# Mutations in an antibody Fv directed at aq_532

The surface covered by the binder was almost entirely helical, with many lysines and arginines interspersed among acidic, small polar and hydrophobic side chains. It belonged to aq_532, an uncharacterized protein from *Aquifex aeolicus*. All structures described here, and every gain, loss or lack of change in binding, were estimated by computation rather than measured.

Target sequence: SDYLLRAESLFSQLKDANAKEETPYLYGKVKGYYEAIKLYAVEYKEDRIKTLFTLMSKNTKKAVRGAYTEREPLTELITFEPRVYFEEYCDGIMDECFYEKHYEKEKFIELVDYFSLKRRVEFLRNHEGKYCAPFDFGMAEALFNAVSLELMQEKPDEKVLIALREKLEPILVMAEEKLRYAMKKELPCYRNRLSEHIGYWKP

Starting heavy and light variable domains: VH: QVTLKESGPTLVKPTQTLTLTCTFSGFSLSTFGMGVAWIRQPPGKALEWLAHIYWDDEEDYYPALENRLTITKDTSKNQVVLTMTNMDPVDTATYYCARIEGYYDSTGPFDYWGQGTLVTVSS VL: EIVLTQSPDFQSVTPKEKVTITCRASQSIGTYIHWYQQKPDQYPKLLIKYASESISGVPSRFSGSGSGTDFTLTINSLEAEDAATYYCQQSYSWPYTFGQGTKVEIK

Predicted starting complex, target first:
């Protein structure tokens, strides 16, 4: 559709700015949003496409500007915060009551293992993922944001959630492996050992 | 019915600060993807984009004027305000506010415009 | 910054004839070009977005084409009310810029 053609124009902007090399985290994030848009285009979900394209466009603008200014900020992390409620039931024979914890949209949360995804993305975000695995982390973060946005819908689409999860998992694993390696080898990207290194920001 | 209208002084002295208010209806800056821009047009000359602000508070300015411009919004009043410092006779122009359509592209087009207000900078 | 150069600066055209206005970008901008009509003493009105996408309420005689660096606005059969100045505007890269304008008059 028109959004895919516009997305190609955004990639042209990224190419002109050499964003893949200059702002790899934001480049990865733009790529992740593009992959999510392609999934929604197959499912004819125009409202989701519009939202994701806005995020893609904003991150493209920041990547292009960042390439020229040598700045690459962390951008949006979108998390779904499900309402929690407790269901009480009582044993009439023993006159005791018990509580069972439930989440809104519990079926969908379990389908993608959402809380695990959230912890893994937040770990990368808080522990130098942007520096040690920029492309993979950026792409994973965008796909995670797409999962969150789908879970926020009144009626989440199971097929889309599965497809997003399938794209997200290998990228997230790669980012985690790169970070783990960088921490073990104490690579320059790892801030706790080398964050005081002047000039670590892309020169 | 989307409408925008510019208000503010029509005569400003050199070095003074210009404050223009865009009041709009038919849409809200609380809506995902929406933005408002300021564009000016000197008499007999081409249009010049100055600044814009979006629903998520992201704002951008024309680089050569960025130290003179401030754009703010009041979503509850459906208003966007442009402040331009140190006015000079070369800044004499018609000032427009315009909506950036909710296609969620941060870069335009401008689909609805106000009628414009002529601001003359003269001693 | 991306410079948009329109051609011609001025056209005087007999009613019912075809008008062609070009806009050339100083670098490739994909399809991120938009066209506006501004009648004397009026605010600009959006005619075409993203090179060729139509706008509701704009007469079908207005059309746009192009990608990359060369773009064209076409008025298939000029009407009297089409006398105006036409501007192209790029939204590809900050800062966002307009062409210098093309004035179209009725002969």
């Amino acid at each position: 559709s028109d959004y895919l053609l516009r997305a190609e124009s955004l990639f042209s902007q990224l190419k002109d700015a050499n964003a893949k090399e200059e702002t790899p985290y934001l480049y990865g994030k733009v790529k992740g949003y593009y992959e999510a848009i392609k999934l929604y285009a197959v499912e004819y979900k125009e409202d989701r496409i519009k939202t994701l394209f806005t995020l893609m466009s904003k991150n493209t603008k920041k990547a292009v500007r960042g390439a020229y200014t040598e700045r690459e900020p962390l951008t949006e992390l979108i998390t779904f915060e499900p309402r929690v409620y407790f269901e009480e039931y009582c044993d009439g024979i023993m006159d005791e009551c018990f509580y069972e914890k439930h989440y809104e949209k519990e079926k969908f949360i379990e389908l993608v293992d959402y809380f695990s995804l959230k912890r893994r993305v937040e770990f990368l975000r808080n522990h130098e993922g942007k520096y040690c695995a920029p492309f993979d982390f950026g792409m994973a973060e965008a796909l995670f944001n797409a999962v969150s946005l789908e879970l926020m819908q009144e009626k989440p689409d199971e097929k889309v959630l599965i497809a997003l999860r399938e794209k997200l998992e290998p990228i997230l694993v790669m980012a985690e492996e790169k970070l783990r390696y960088a921490m073990k080898k104490e690579l320059p990207c790892y801030r706790n050992r080398l964050s005081e290194h002047i000039g670590y920001w892309k020169p | 019915q989307v409408t925008l209208k510019e208000s503010g002084p029509t005569l400003v002295k050199p070095t003074q600060t210009l404050t223009l208010t865009c009041t709009f209806s038919g849409f809200s800056l609380s809506t995902f993807g929406m933005g408002v821009a300021w564009i000016r047009q000197p008499p007999g000359k081409a249009l010049e984009w100055l600044a814009h602000i979006y629903w998520d508070d992201e704002e951008d300015y024309y680089p050569a004027l960025e130290n003179r411009l401030t754009i703010t919004k009041d979503t509850s009043k459906n208003q966007v305000v442009l402040t331009m410092t140190n006015m000079d006779p070369v800044d004499t122009a018609t000032y427009y506010c315009a909506r950036i359509e909710g296609y969620y592209d941060s870069t335009g087009p401008f689909d609805y415009w106000g009628q414009g207000t002529l601001v003359t900078v003269s001693s | 910054e991306i410079v948009l150069t329109q051609s011609p600066d001025f056209q005087s055209v007999t009613p019912k004839e075809k008008v062609t206005i070009t806009c050339r970008a100083s670098q490739s901008i994909g399809t991120y070009i938009h066209w506006y009509q501004q009648k004397p003493d009026q605010y600009p009105k959006l005619l075409i977005k993203y090179a060729s996408e139509s706008i509701s309420g704009v007469p079908s005689r207005f059309s746009g084409s192009g990608s990359g660096t060369d773009f064209t606005l076409t008025i298939n059969s000029l009407e009297a009310e089409d006398a105006a100045t036409y501007y192209c505007q790029q939204s590809y890269s900050w800062p966002y810029t307009f062409g210098q304008g093309t004035k179209v008059e009725i002969k």

Residues were numbered sequentially along each chain, without an antibody numbering scheme. Each candidate was made from, and compared with, the parent sequence, meaning the best design up to that point.

## Light Y32D

Where light Y32D was made, predicted affinity stayed as poor as before. The mutation exchanged an aromatic ring in CDR-L1 for a short acid. Neither the starting design nor this candidate could be placed reliably on the target, so there were no contacts to interpret, and the mutation was dropped.

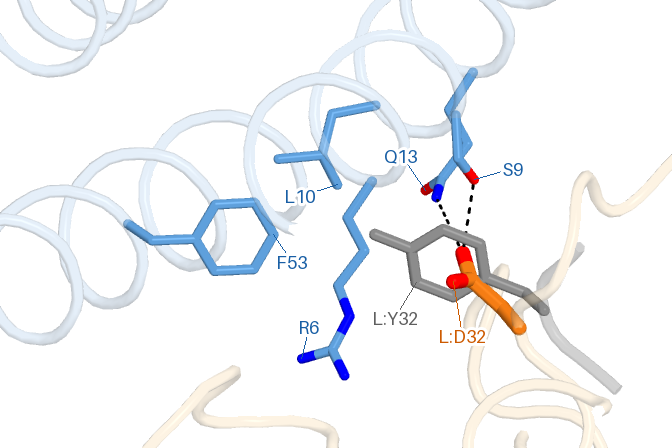
Light Y32D is shown with the old side chain in gray, the new one in orange, and target R6, S9, L10, Q13 and F53 in blue. These views use one predicted model apiece and draw its polar contacts as dashes; the text follows the consensus of the predictions, so the two can differ.

## Heavy D60W and light Y32G

The predicted affinity of the heavy D60W, light Y32G variant remained equally low. Adding a large ring to CDR-H2 while removing one from CDR-L1 left the binding mode unresolved, and the starting design remained the parent sequence.

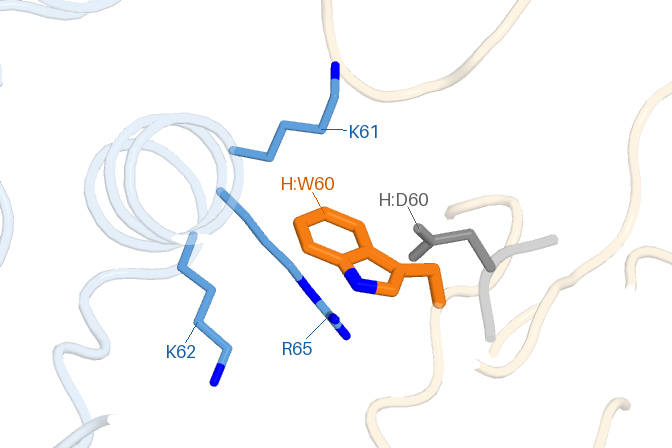
Heavy D60W is shown with target K61, K62 and R65.

## Heavy T107S and light S93D

Given heavy T107S and light S93D, binding was expected to be no better than at the start. CDR-H3 lost a methyl group and CDR-L3 gained a negative charge, but no dependable orientation emerged. The pair was set aside.

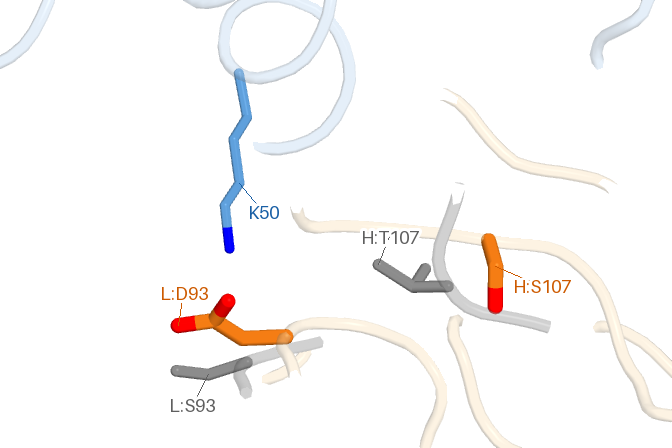
Light S93D and heavy T107S are shown with target K50, the old binder laid onto the new pose.

## Heavy T107S and light Q27R

With heavy T107S and light Q27R, modelled affinity appeared far higher than that of the parent sequence. The Fv now took up a well-defined position, in which light R27 of CDR-L1 formed a salt bridge with target D16 and heavy S107 grazed target S57 and K61. The new charge pair was a likely contributor, although neither mutation was tested alone. Both were carried forward.

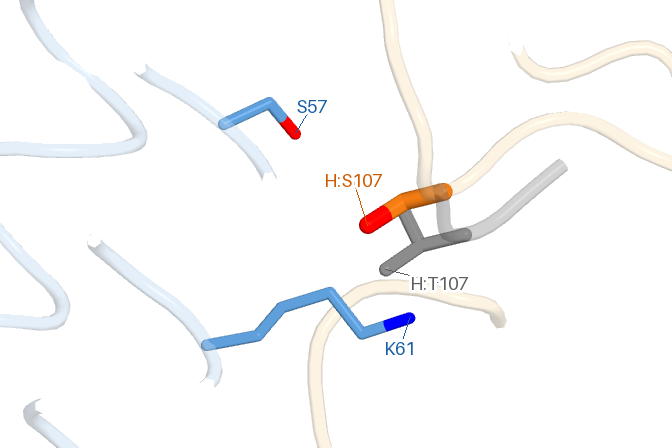
Heavy T107S is shown with target S57 and K61.

## Heavy E58D, light R27Q and light S93T

After heavy E58D, light R27Q and light S93T, the computed interface was plausibly about as stable as before. In CDR-H2, the shorter heavy D58 kept the glutamate's salt bridge to target K58 and its packing against target K58 and K62. Light T93 brushed target V64, whereas serine had made no consistent contact.

Light Q27, however, retained only a faint contact with target D16 in place of the salt bridge, and heavy D105 lost a hydrogen bond to target S57. Gains and losses may have cancelled, and the parent sequence was kept.

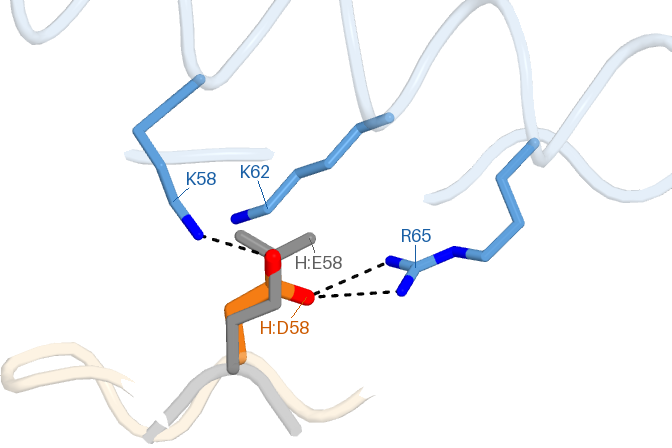
Heavy E58D is shown with target K58, K62 and R65.

## Heavy F32Q

Where heavy F32Q was introduced, predicted affinity fell steeply. The CDR-H1 phenylalanine had rested on target T51, T54 and L55, whose methyl groups offered a nonpolar patch. Polar, flexible glutamine probably covered that patch poorly. The complex lost its defined arrangement, and F32 was retained in the heavy chain.

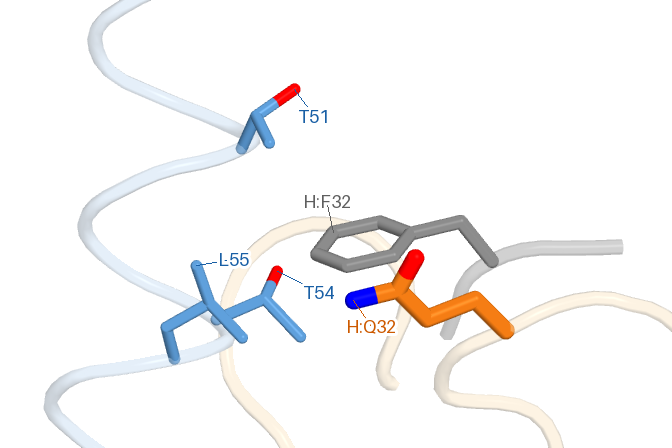
Heavy F32Q is shown with target T51, T54 and L55.

## Heavy Y103W and light R27Q

The computed affinity of the heavy Y103W, light R27Q variant decreased sharply. Heavy Y103 in CDR-H3 had lain against target K50 and T51, hydrogen bonding to the latter and to the backbone of target D47. Tryptophan was bulkier and lacked the hydroxyl, while glutamine could not form the salt bridge to target D16.

The candidate had no reliable placement and was discarded. Because light R27Q had been tolerated alongside other mutations, suspicion fell mainly on the tryptophan, though its effect was not isolated.

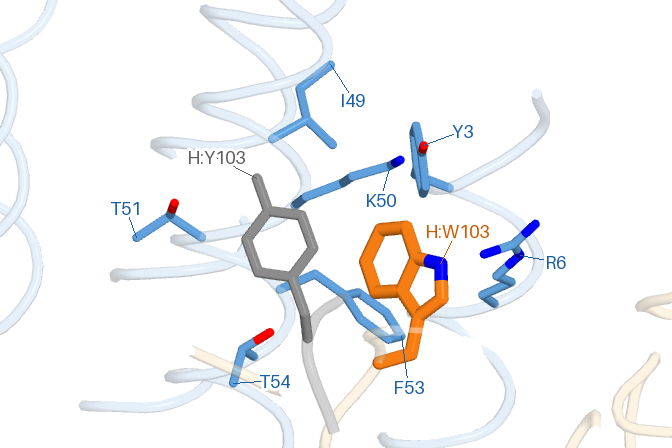
Heavy Y103W is shown with target residues including K50, T51, F53 and T54.

## Heavy E58D and light S93T

Given heavy E58D and light S93T, binding was expected to improve. Heavy D58 again preserved the contacts with target K58 and K62, and light T93 added a marginal one with target V64. These small differences did not reveal which mutation helped, and both entered the parent sequence.

This candidate differed from the earlier triple mutant only in keeping light R27, which suggested that the arginine and its salt bridge were useful.

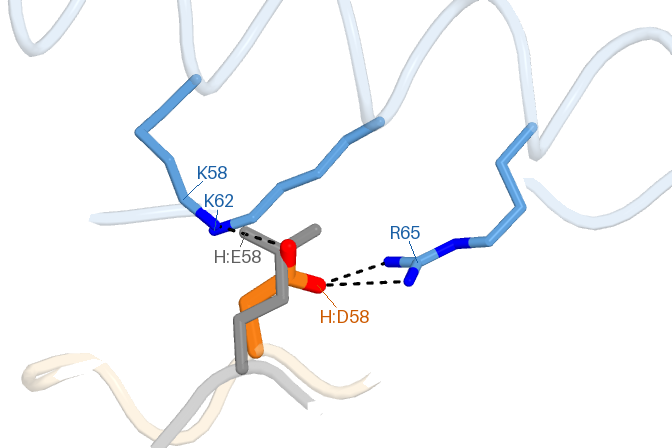
Heavy E58D is shown beside target K58, K62 and R65.

## Heavy Y104A

The heavy Y104A variant's modelled affinity appeared far lower than that of the parent sequence. This CDR-H3 tyrosine had packed against target R6, K50 and F53 and hydrogen bonded to target D2 and the backbone of target Y3, while its own backbone bonded to target T54. Alanine merely skimmed target T54 and K61.

The Fv shifted, separating heavy F32, Y54 and D56 from target T51, K58 and K62, respectively. New salt bridges from heavy D58 and D60 to target K61, and a hydrogen bond from heavy Y103 to target Y3, did not compensate. The tyrosine seemed to anchor the whole arrangement and was kept.

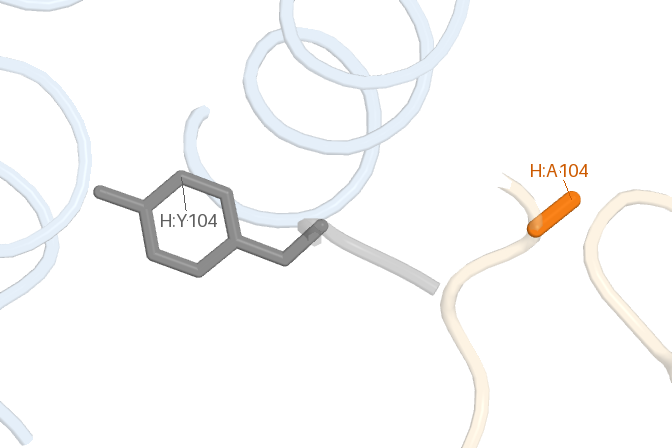
Heavy Y104A is shown with the old binder laid onto the new pose and no target residue near enough to draw.

## Light T93Y

After light T93Y, the predicted interface was plausibly as stable as before. The ring turned a marginal contact with target V64 into real packing, but heavy Y54 and W55 no longer packed against target K58, and light R27 lost its salt bridge to target D16. The local gain was perhaps offset by these losses, and the mutation was not adopted.

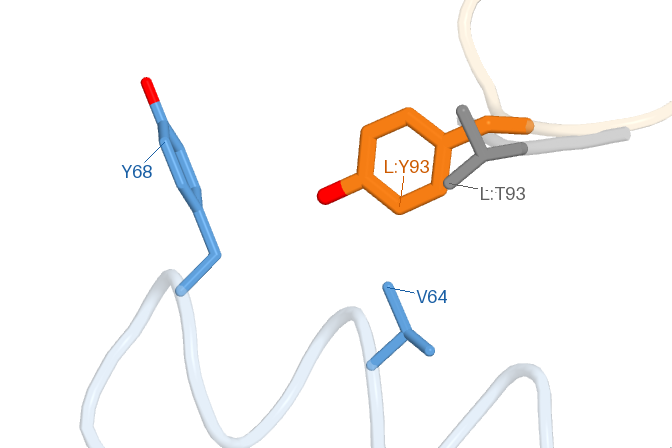
Light T93Y is shown with target V64 and Y68.

## Heavy S107Q and light S28R

Where heavy S107Q and light S28R were made, predicted affinity was essentially preserved. Heavy Q107 reached target Q13 and S57 as well as K61, but only loosely, and light position 28 in CDR-L1 made no lasting contact with either side chain. Heavy D58 and D60 gained salt bridges to target K61, while light Y92 and Y96 lost hydrogen bonds to the target's Q13 backbone and K61, respectively. This apparently even exchange left the parent sequence unchanged.

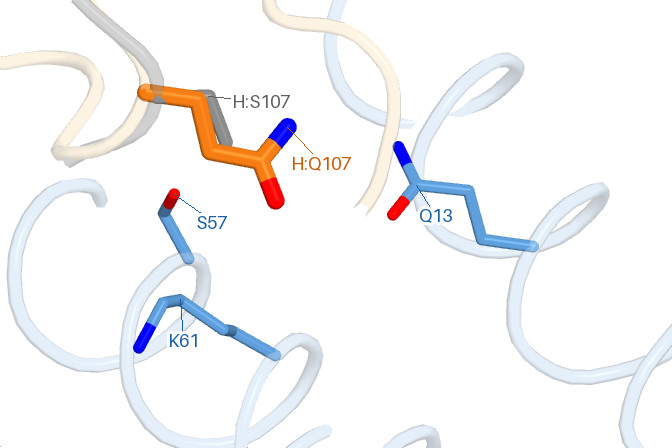
Heavy S107Q is shown with target Q13, S57 and K61.

## Heavy H52D, heavy S107M and light T93S

The computed affinity of the variant combining heavy H52D, heavy S107M and light T93S increased. Heavy H52 in CDR-H2 had lacked a steady partner, whereas aspartate formed a salt bridge with target K61, as heavy D60 now also did. Heavy M107 packed against target Q13 and K61, where serine had only grazed the lysine. The restored light S93 lay in slight contact with target V64 and Y68.

Charge pairing and fuller packing around the lysine were both credible causes, but could not be separated. All three mutations were carried forward.

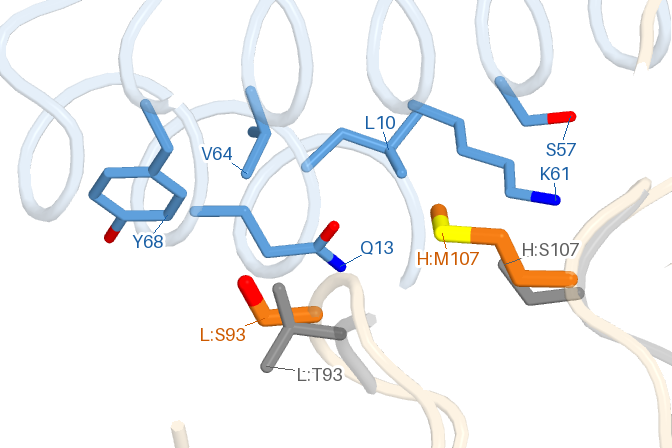
Heavy S107M and light T93S are shown with target L10, Q13, S57, K61, V64 and Y68.

## Heavy D52H, heavy M107S and light R27Q

Given heavy D52H, heavy M107S and light R27Q, binding was expected to be greatly diminished. Target K61 lost its salt bridges to heavy D52 and D60, its hydrogen bond to heavy Y54 and its packing with methionine, gaining only a hydrogen bond from heavy S107. Light R27 had been only loosely in contact with target D16 and Y68 in this parent, and glutamine still brushed the former. The losses around the lysine thus seemed the likelier cause, and the reversions were rejected.

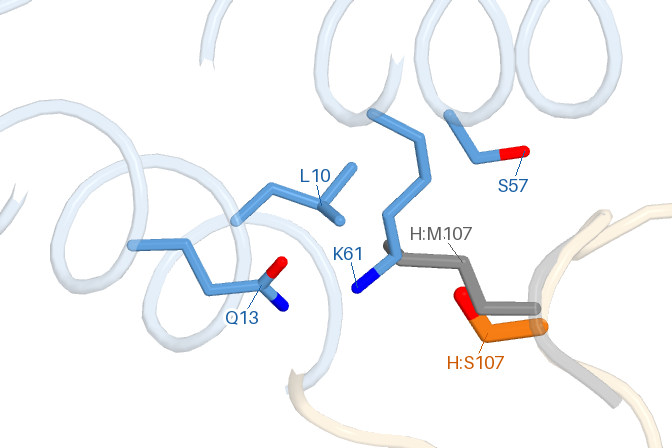
Heavy M107S is shown with target L10, Q13, S57 and K61.

## Heavy S106A

The heavy S106A variant's modelled affinity appeared higher than that of the parent sequence. This CDR-H3 position kept its backbone hydrogen bond to target S57 and its packing against target K58, while the hydroxyl's bond to target S57 gave way to packing. Heavy Y54 also lost its hydrogen bond to target K61. A methyl group may have fitted closely against the helix without the cost of stripping water from a hydroxyl. The mutation was kept.

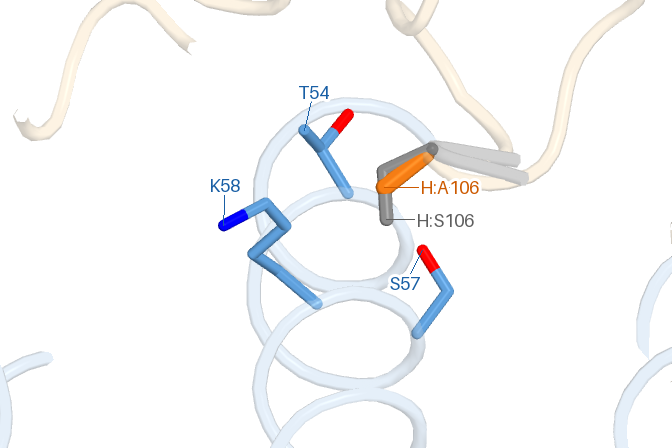
Heavy S106A is shown with target T54, S57 and K58.

## Heavy A106E

After heavy A106E, the interface was predicted to be far less stable. Alanine had sat directly against target S57 and K58, and with glutamate the Fv could no longer be positioned with confidence. Despite the neighbouring lysine, there was probably too little room for a long, charged side chain, and alanine was retained.

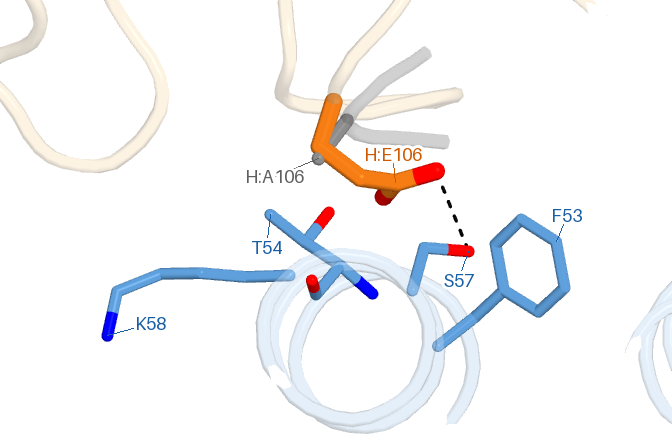
Heavy A106E is shown with target F53, T54, S57 and K58.

## The accumulated mutations

The best design carried heavy H52D, E58D, S106A and T107M together with light Q27R. Its interface was modelled with confidence, and its predicted binding was far better than that of the starting design.

Final sequence: VH: QVTLKESGPTLVKPTQTLTLTCTFSGFSLSTFGMGVAWIRQPPGKALEWLADIYWDDDEDYYPALENRLTITKDTSKNQVVLTMTNMDPVDTATYYCARIEGYYDAMGPFDYWGQGTLVTVSS VL: EIVLTQSPDFQSVTPKEKVTITCRASRSIGTYIHWYQQKPDQYPKLLIKYASESISGVPSRFSGSGSGTDFTLTINSLEAEDAATYYCQQSYSWPYTFGQGTKVEIK

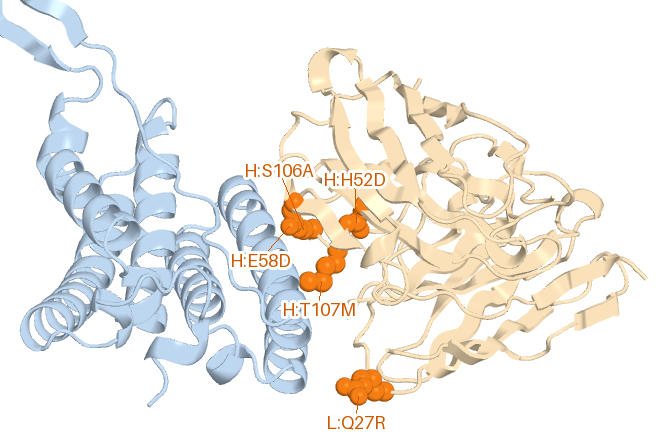
The final complex is shown with the target in pale blue, the binder in pale orange and the side chains that differ from the start as orange spheres.

Overall, the predictions favored an interface built on the aromatic residues heavy F32, Y103 and Y104, set against the target helix around K50 to L55. They also favored an acidic CDR-H2, with heavy D52, D56, D58 and D60 facing target K58, K61, K62 and R65. In CDR-H3, heavy position 106 suited a small nonpolar residue, while the best designs had a long nonpolar one at heavy 107, which finally reached target L10, Q13, S57, T60 and K61. Arginine was preferred at light 27, opposite target D16.

The predictions argued against a polar replacement for heavy F32, truncation of heavy Y104, a long acid at heavy 106 and, less certainly, a larger ring at heavy 103. Added contacts brought no expected benefit when they came with comparable losses elsewhere in the interface.